Target, a TPR repeat protein from Neisseriaceae (possibly a single domain of it): MKPKSLYRAALLEYLYCASFAADPAEASAAYRSYRQLARKGCPDGWFGLGRARQYGYGVKPNPEKAEKYYRHAAKLGHAEAQEALGCLYEFAEKPDYRRARKWYARAALQADATACNNMGFLYYNGKGVRRSKSLAKKWYKLAARAGSIRALSNLGDLYEDAGRLKKAVRYYCRAAEAGNKYAAKQLKRLDK

Starting design, a 63-residue minibinder: SISEAIDRLEELVDKIAEGDEEAKEEAKRLIEKLIEALDDDDPALFRYAEVVVRFREVVEKLE

The predicted pose of the binder on its target:
Amino acid sequence: MKPKSLYRAALLEYLYCASFAADPAEASAAYRSYRQLARKGCPDGWFGLGRARQYGYGVKPNPEKAEKYYRHAAKLGHAEAQEALGCLYEFAEKPDYRRARKWYARAALQADATACNNMGFLYYNGKGVRRSKSLAKKWYKLAARAGSIRALSNLGDLYEDAGRLKKAVRYYCRAAEAGNKYAAKQLKRLDK
Amino acid sequence: SISEAIDRLEELVDKIAEGDEEAKEEAKRLIEKLIEALDDDDPALFRYAEVVVRFREVVEKLE
Repeated sequence: MKPKSLYRAALLEYLYCASFAADPAEASAAYRSYRQLARKGCPDGWFGLGRARQYGYGVKPNPEKAEKYYRHAAKLGHAEAQEALGCLYEFAEKPDYRRARKWYARAALQADATACNNMGFLYYNGKGVRRSKSLAKKWYKLAARAGSIRALSNLGDLYEDAGRLKKAVRYYCRAAEAGNKYAAKQLKRLDK
Repeated sequence: SISEAIDRLEELVDKIAEGDEEAKEEAKRLIEKLIEALDDDDPALFRYAEVVVRFREVVEKLE
């Protein structure tokens, strides 16, 4: 990794943490830093502004601005922004699963683990696509390989539904070991 | 074709695993082209995503 890439990564990690700071001034400063990055054409800046407006980090929440900022980052190829935009479409009052899939696919093409998991979820439930448990399993396995803990618990559910209890337990165990509370709850249920 | 481009990317990933730095840069360029060429409903979507995950794994091991 080049030294400039290490400095960029450290800056972005700092700004992410500063957004949650107990000191509101620190969160406001992180917002301004994201604005500077966005003005320089950095997609991470646009993504940071989107999260800030979605959750109110250092600024008043504004869902319409959050979507606009995420869209700008997403169009610049920012994978986490593409995933976030897909979530906005999936969980809207009137869900648009086709648009959600479009953005999840863009993020998955960049190996975004959460987006891969979300692709699997859409196939598992037939939302915006023809339902396919086989494709859902493939996407969940890819997501788990890419680091998605949620995908491990989803594989647990998938194998339990298929009557493959030993495999289900193995996946739930892996998810629970990584801190997934849902998977831990499922292991307790199955122990009975 | 998209299928042939994905085949090439897999070949490049194998070369990167063997330490070929030129293959790494060619793979990055091919990934950029394929991202623009693939639609969300393309049957090759999953296969491509799988190769990119492998690309990242191989690059992380060398770094």

The site is a largely helical surface, where the target's A105, L109, W139 and L142 form a nonpolar patch bordered by basic residues, including R101, K102, R106 and R145. The binder lays its third helix across this patch and reaches the border with the end of its second helix and the following loop. Nothing here is measured: the structures are predictions, and each outcome is computed from the modelled interface.

## Variant 1: D40→P

D40→P, in the binder's loop, is predicted to strengthen binding. The aspartate made a salt bridge and a backbone hydrogen bond with the target's R101. Proline gives these up but stays against the target's K102, while the binder's D41 takes over the pairing with R101. The ring may stiffen the loop in a useful shape. This variant becomes the running best.

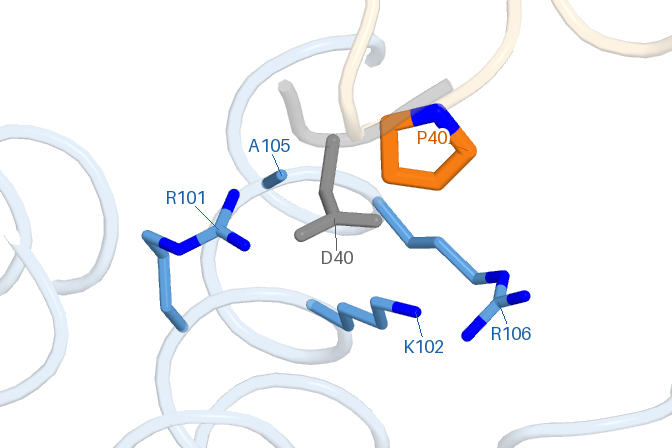
D40→P beside the target's R101, K102, A105 and R106, with the old side chain gray, the new one orange and target residues blue. Each close-up shows one of several predicted models, with close polar atoms joined by dashes; the discussion ignores those that don't recur across predictions.

## Variant 2: R54→Y

With R54→Y in the third helix, predicted affinity is lower. The arginine sat near the like charge of the target's R145, which tyrosine only grazes. Removing a repulsion might be expected to help, so the contacts leave this result unexplained. R54 stays.

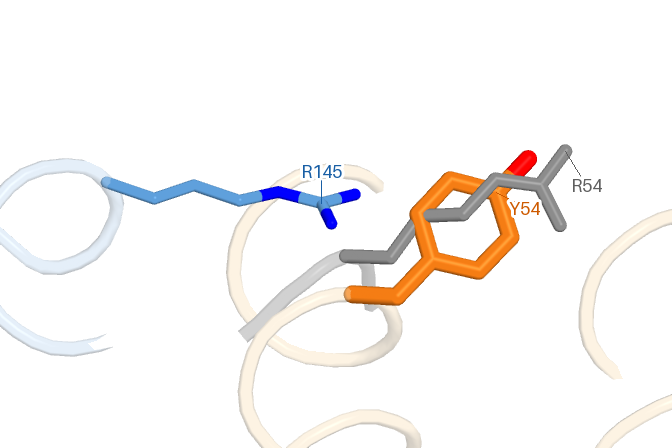
R54→Y near the target's R145.

## Variant 3: E36→K

E36→K leaves predicted binding about the same. Neither side chain at this second-helix position keeps in contact with the target, which probably explains why a charge reversal matters so little. The substitution is not kept.

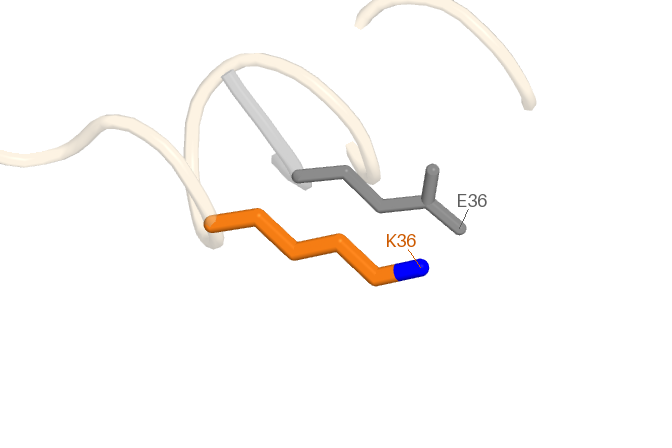
E36→K, with no target residue close enough to draw.

## Variant 4: P40→W

P40→W comes out far behind in the prediction. Tryptophan leans on the target's R98 and R101 instead of K102. The loop may miss proline's rigidity or struggle to house the large ring, and P40 is retained.

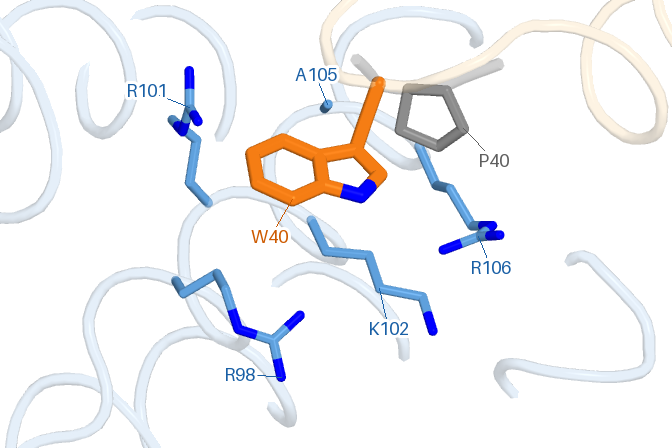
P40→W among the target's R98, R101, K102, A105 and R106.

## Variant 5: R56→K

Predicted affinity is essentially unchanged by R56→K in the third helix. Both long, basic side chains rest against the target's A111, and the hydrogen bond simply moves from the backbone of A111 to that of Q110. The running best keeps arginine.

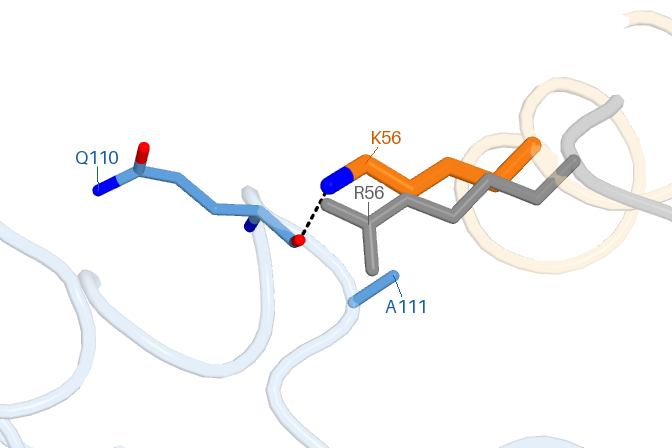
R56→K next to the target's Q110 and A111.

## Variant 6: V53→W

The V53→W variant is predicted to bind worse. Valine nestles among the target's A111, L142, R145 and A146. Tryptophan reaches C116 and hydrogen-bonds to the backbone of A108, but leaves R145, and the binder's L45, Y48 and E50 lose contacts too. Its bulk probably unseats the helix, so V53 stays.

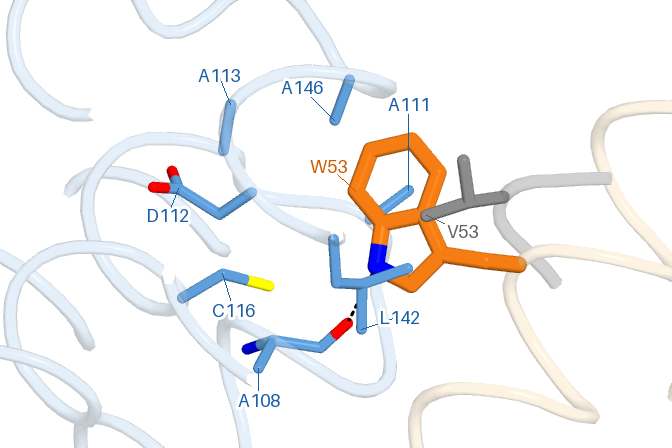
V53→W with the target's A108, A111, C116, L142 and A146 among the surrounding residues.

## Variant 7: E57→R

E57→R, late in the third helix, is predicted to weaken binding greatly. Glutamate lay against the target's R145 and formed a salt bridge with it, whereas arginine makes only a hydrogen bond to its backbone. Trading an opposite charge for a like one is the likely cost. E57 is retained.

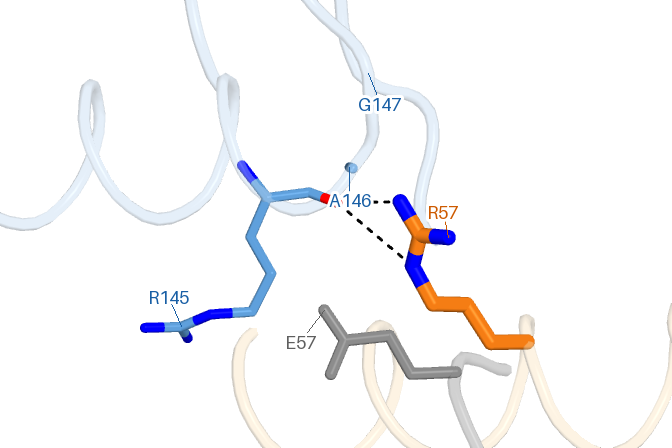
E57→R facing the target's R145, A146 and G147.

## Variant 8: A49→I

A49→I comes out behind in the prediction. Alanine sits against the target's W139, and isoleucine also reaches A105, A108 and L109. However, the binder's Y48, E50 and V53 lose contacts, suggesting that the larger side chain props up the helix. Alanine stays.

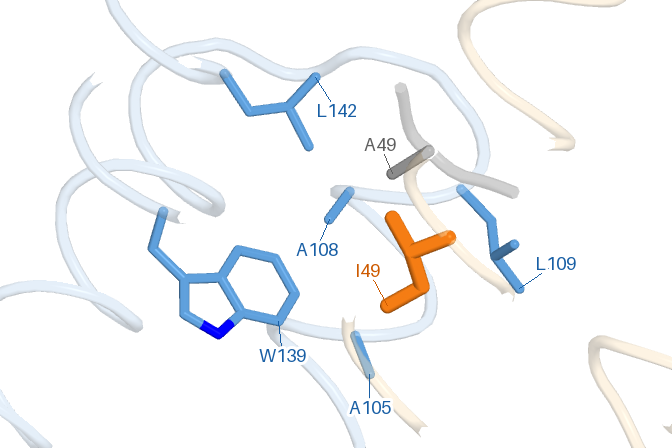
A49→I beside the target's A105, A108, L109, W139 and L142.

## Variant 9: R29→E, L38→V, R56→K

Together, R29→E, L38→V and R56→K come out ahead in the prediction. Position 29, in the second helix, is away from the interface. In the loop, valine keeps leucine's contact with the target's L109, while lysine stays against the target's A111 without arginine's hydrogen bond. The binder's D41 gains a salt bridge to the target's R98, though this also appeared in some losing variants. No single substitution can take the credit, and all three enter the running best.

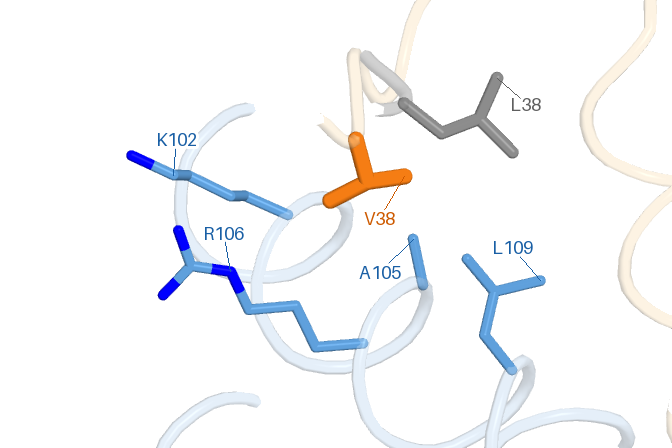
L38→V near the target's K102, A105, R106 and L109, with the old binder laid onto the new pose.

## Variant 10: D41→Q

Predicted affinity is lower after D41→Q. The loop aspartate formed salt bridges with the target's R98 and R101, which neutral glutamine hardly reaches. This basic edge appears to reward a negative charge, and D41 stays.

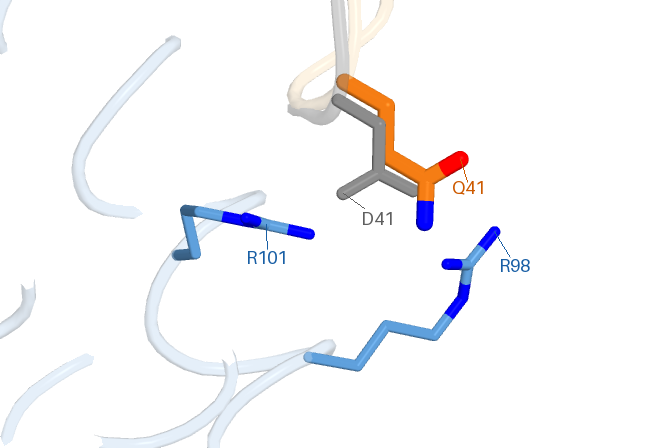
D41→Q opposite the target's R98 and R101.

## Variant 11: I35→T, Y48→H, L62→Q

Combining I35→T, Y48→H and L62→Q makes little difference to predicted binding. In the second helix, threonine largely withdraws from isoleucine's partners on the target, R106, L109 and Q110. In the third, histidine keeps tyrosine's contact with L109, and position 62 remains off the interface. A new salt bridge from the binder's E50 to the target's R145 may offset the lost packing. None of the substitutions is kept.

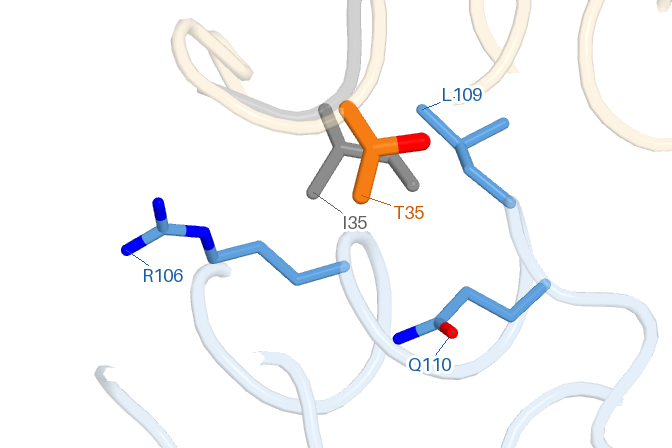
I35→T beside the target's R106, L109 and Q110.

## Variant 12: P40→Y

P40→Y is predicted to weaken binding. Proline now lies against the target's R98, R101 and K102. Tyrosine turns to A105, R106 and L109, with its backbone hydrogen-bonding to R101. As with tryptophan, an aromatic ring seems a poor replacement for compact, rigid proline, which stays.

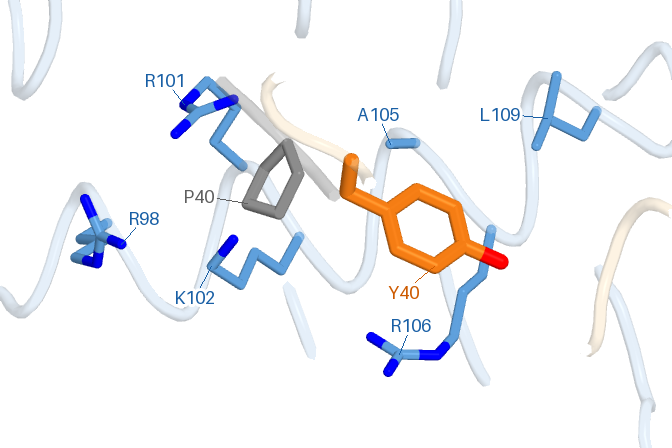
P40→Y among the target's R98, R101, K102, A105, R106 and L109.

## Variant 13: P40→A, R54→K, K56→M

The variant carrying P40→A, R54→K and K56→M is predicted to bind worse. Alanine stays with the target's R101, adding a backbone hydrogen bond, but loses R98 and K102. Lysine brings positive charge against the target's R145, while methionine preserves the contact with A111. Either the altered loop or the repulsion could be responsible, and the set is dropped.

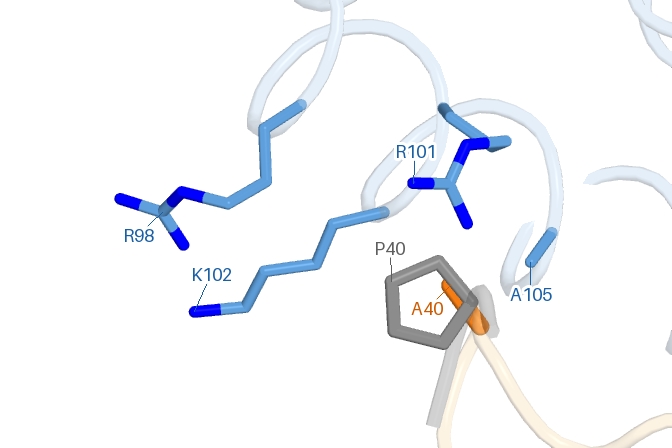
P40→A near the target's R98, R101, K102 and A105.

## Variant 14: D39→E, V52→F, E63→Y

With D39→E, V52→F and E63→Y, predicted affinity is lower. The longer glutamate loses the loop aspartate's salt bridge to the target's R98, and the binder's D41 also lets go of that arginine. In the third helix, phenylalanine keeps valine's contact with the target's L109 but not with Q110. Terminal position 63 has no lasting contact either way. The effects cannot be separated, and the running best stands.

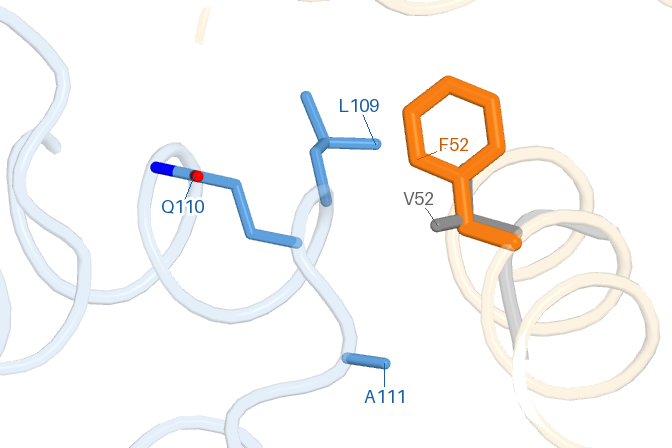
V52→F beside the target's L109, Q110 and A111.

## Variant 15: E50→L, K56→H, E57→Y

E50→L, K56→H and E57→Y together come out far behind in the prediction. Leucine only brushes the target's L142, where glutamate had rested, and histidine stays against A111. Tyrosine loses the packing and salt bridge with the target's R145. That loss echoes E57→R and is a plausible cause, though it is not isolated here. All three are discarded.

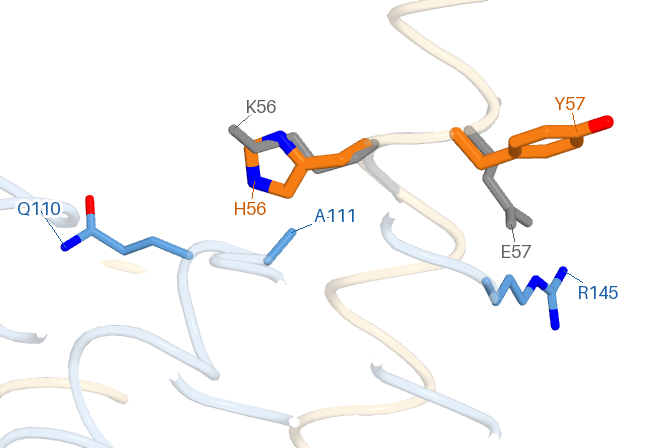
K56→H and E57→Y near the target's Q110, A111 and R145.

## Variant 16: I35→T

On its own, I35→T is predicted to bind worse. The smaller, more polar threonine touches the target's R106 but loses L109 and Q110, probably leaving less nonpolar surface buried. This suggests that its companion substitutions in variant 11 compensated for it. I35 stays.

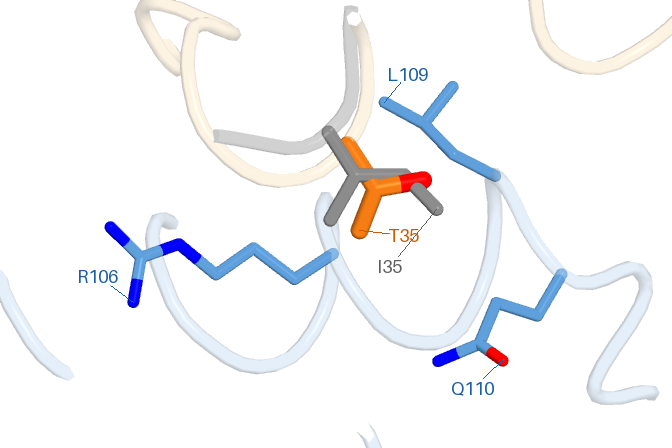
I35→T with the target's R106, L109 and Q110.

## Variant 17: D39→F, D41→N, A49→K

Predicted affinity is far lower with D39→F, D41→N and A49→K. The complex cannot be modelled reliably, so the new contacts are unknown. The substitutions remove the loop acids that paired with the target's R98 and R101, and put a long, charged side chain where alanine met the target's W139. Any of them could contribute, and none is kept.

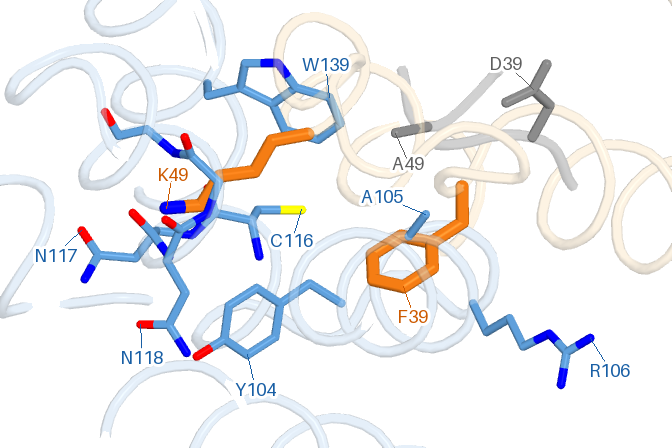
A49→K and D39→F, with the variant laid onto the earlier design's pose near target residues including A105, R106, M119 and W139.

## What this target wants from a binder

The overall best is variant 9, which carries R29→E, L38→V, D40→P and R56→K. It has a confidently modelled interface and is predicted to bind far better than the starting design.

Final sequence: SISEAIDRLEELVDKIAEGDEEAKEEAKELIEKLIEAVDPDDPALFRYAEVVVRFKEVVEKLE

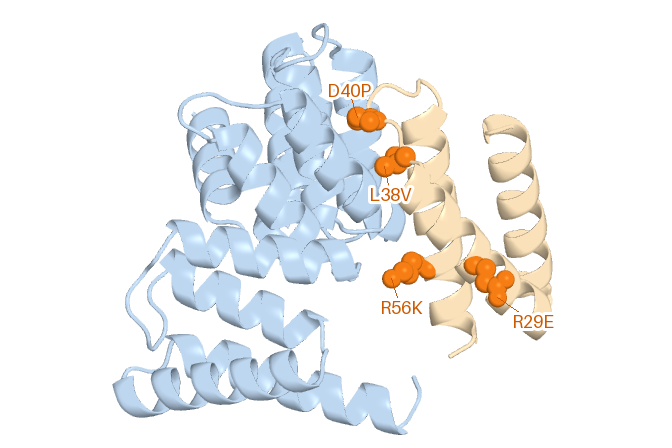
The whole final complex, with the target pale blue, the binder pale orange and the side chains that differ from the start as orange spheres.

The predictions favor a close-fitting nonpolar center. The binder's L45 and F46, never varied here, lie against the target's W139 and its neighbors, while I35, V38, Y48 and V52 gather around the target's L109. Binder position 35 does better with isoleucine than threonine, and positions 49 and 53 do better with small alanine and valine than with the larger residues tried.

At the basic edges, the predictions favor acids: the binder's D41 facing the target's R98 and R101, E57 facing R145 and, less certainly, D39 facing R98. Proline is the preferred residue among those tried at binder position 40, while position 56 accepts arginine or lysine. The changes to avoid are aromatics at 40, extra bulk at 49 or 53, and loss of the negative charge at 41 or 57. A larger side chain can touch more of the target and still lower predicted affinity when its neighbors lose their hold.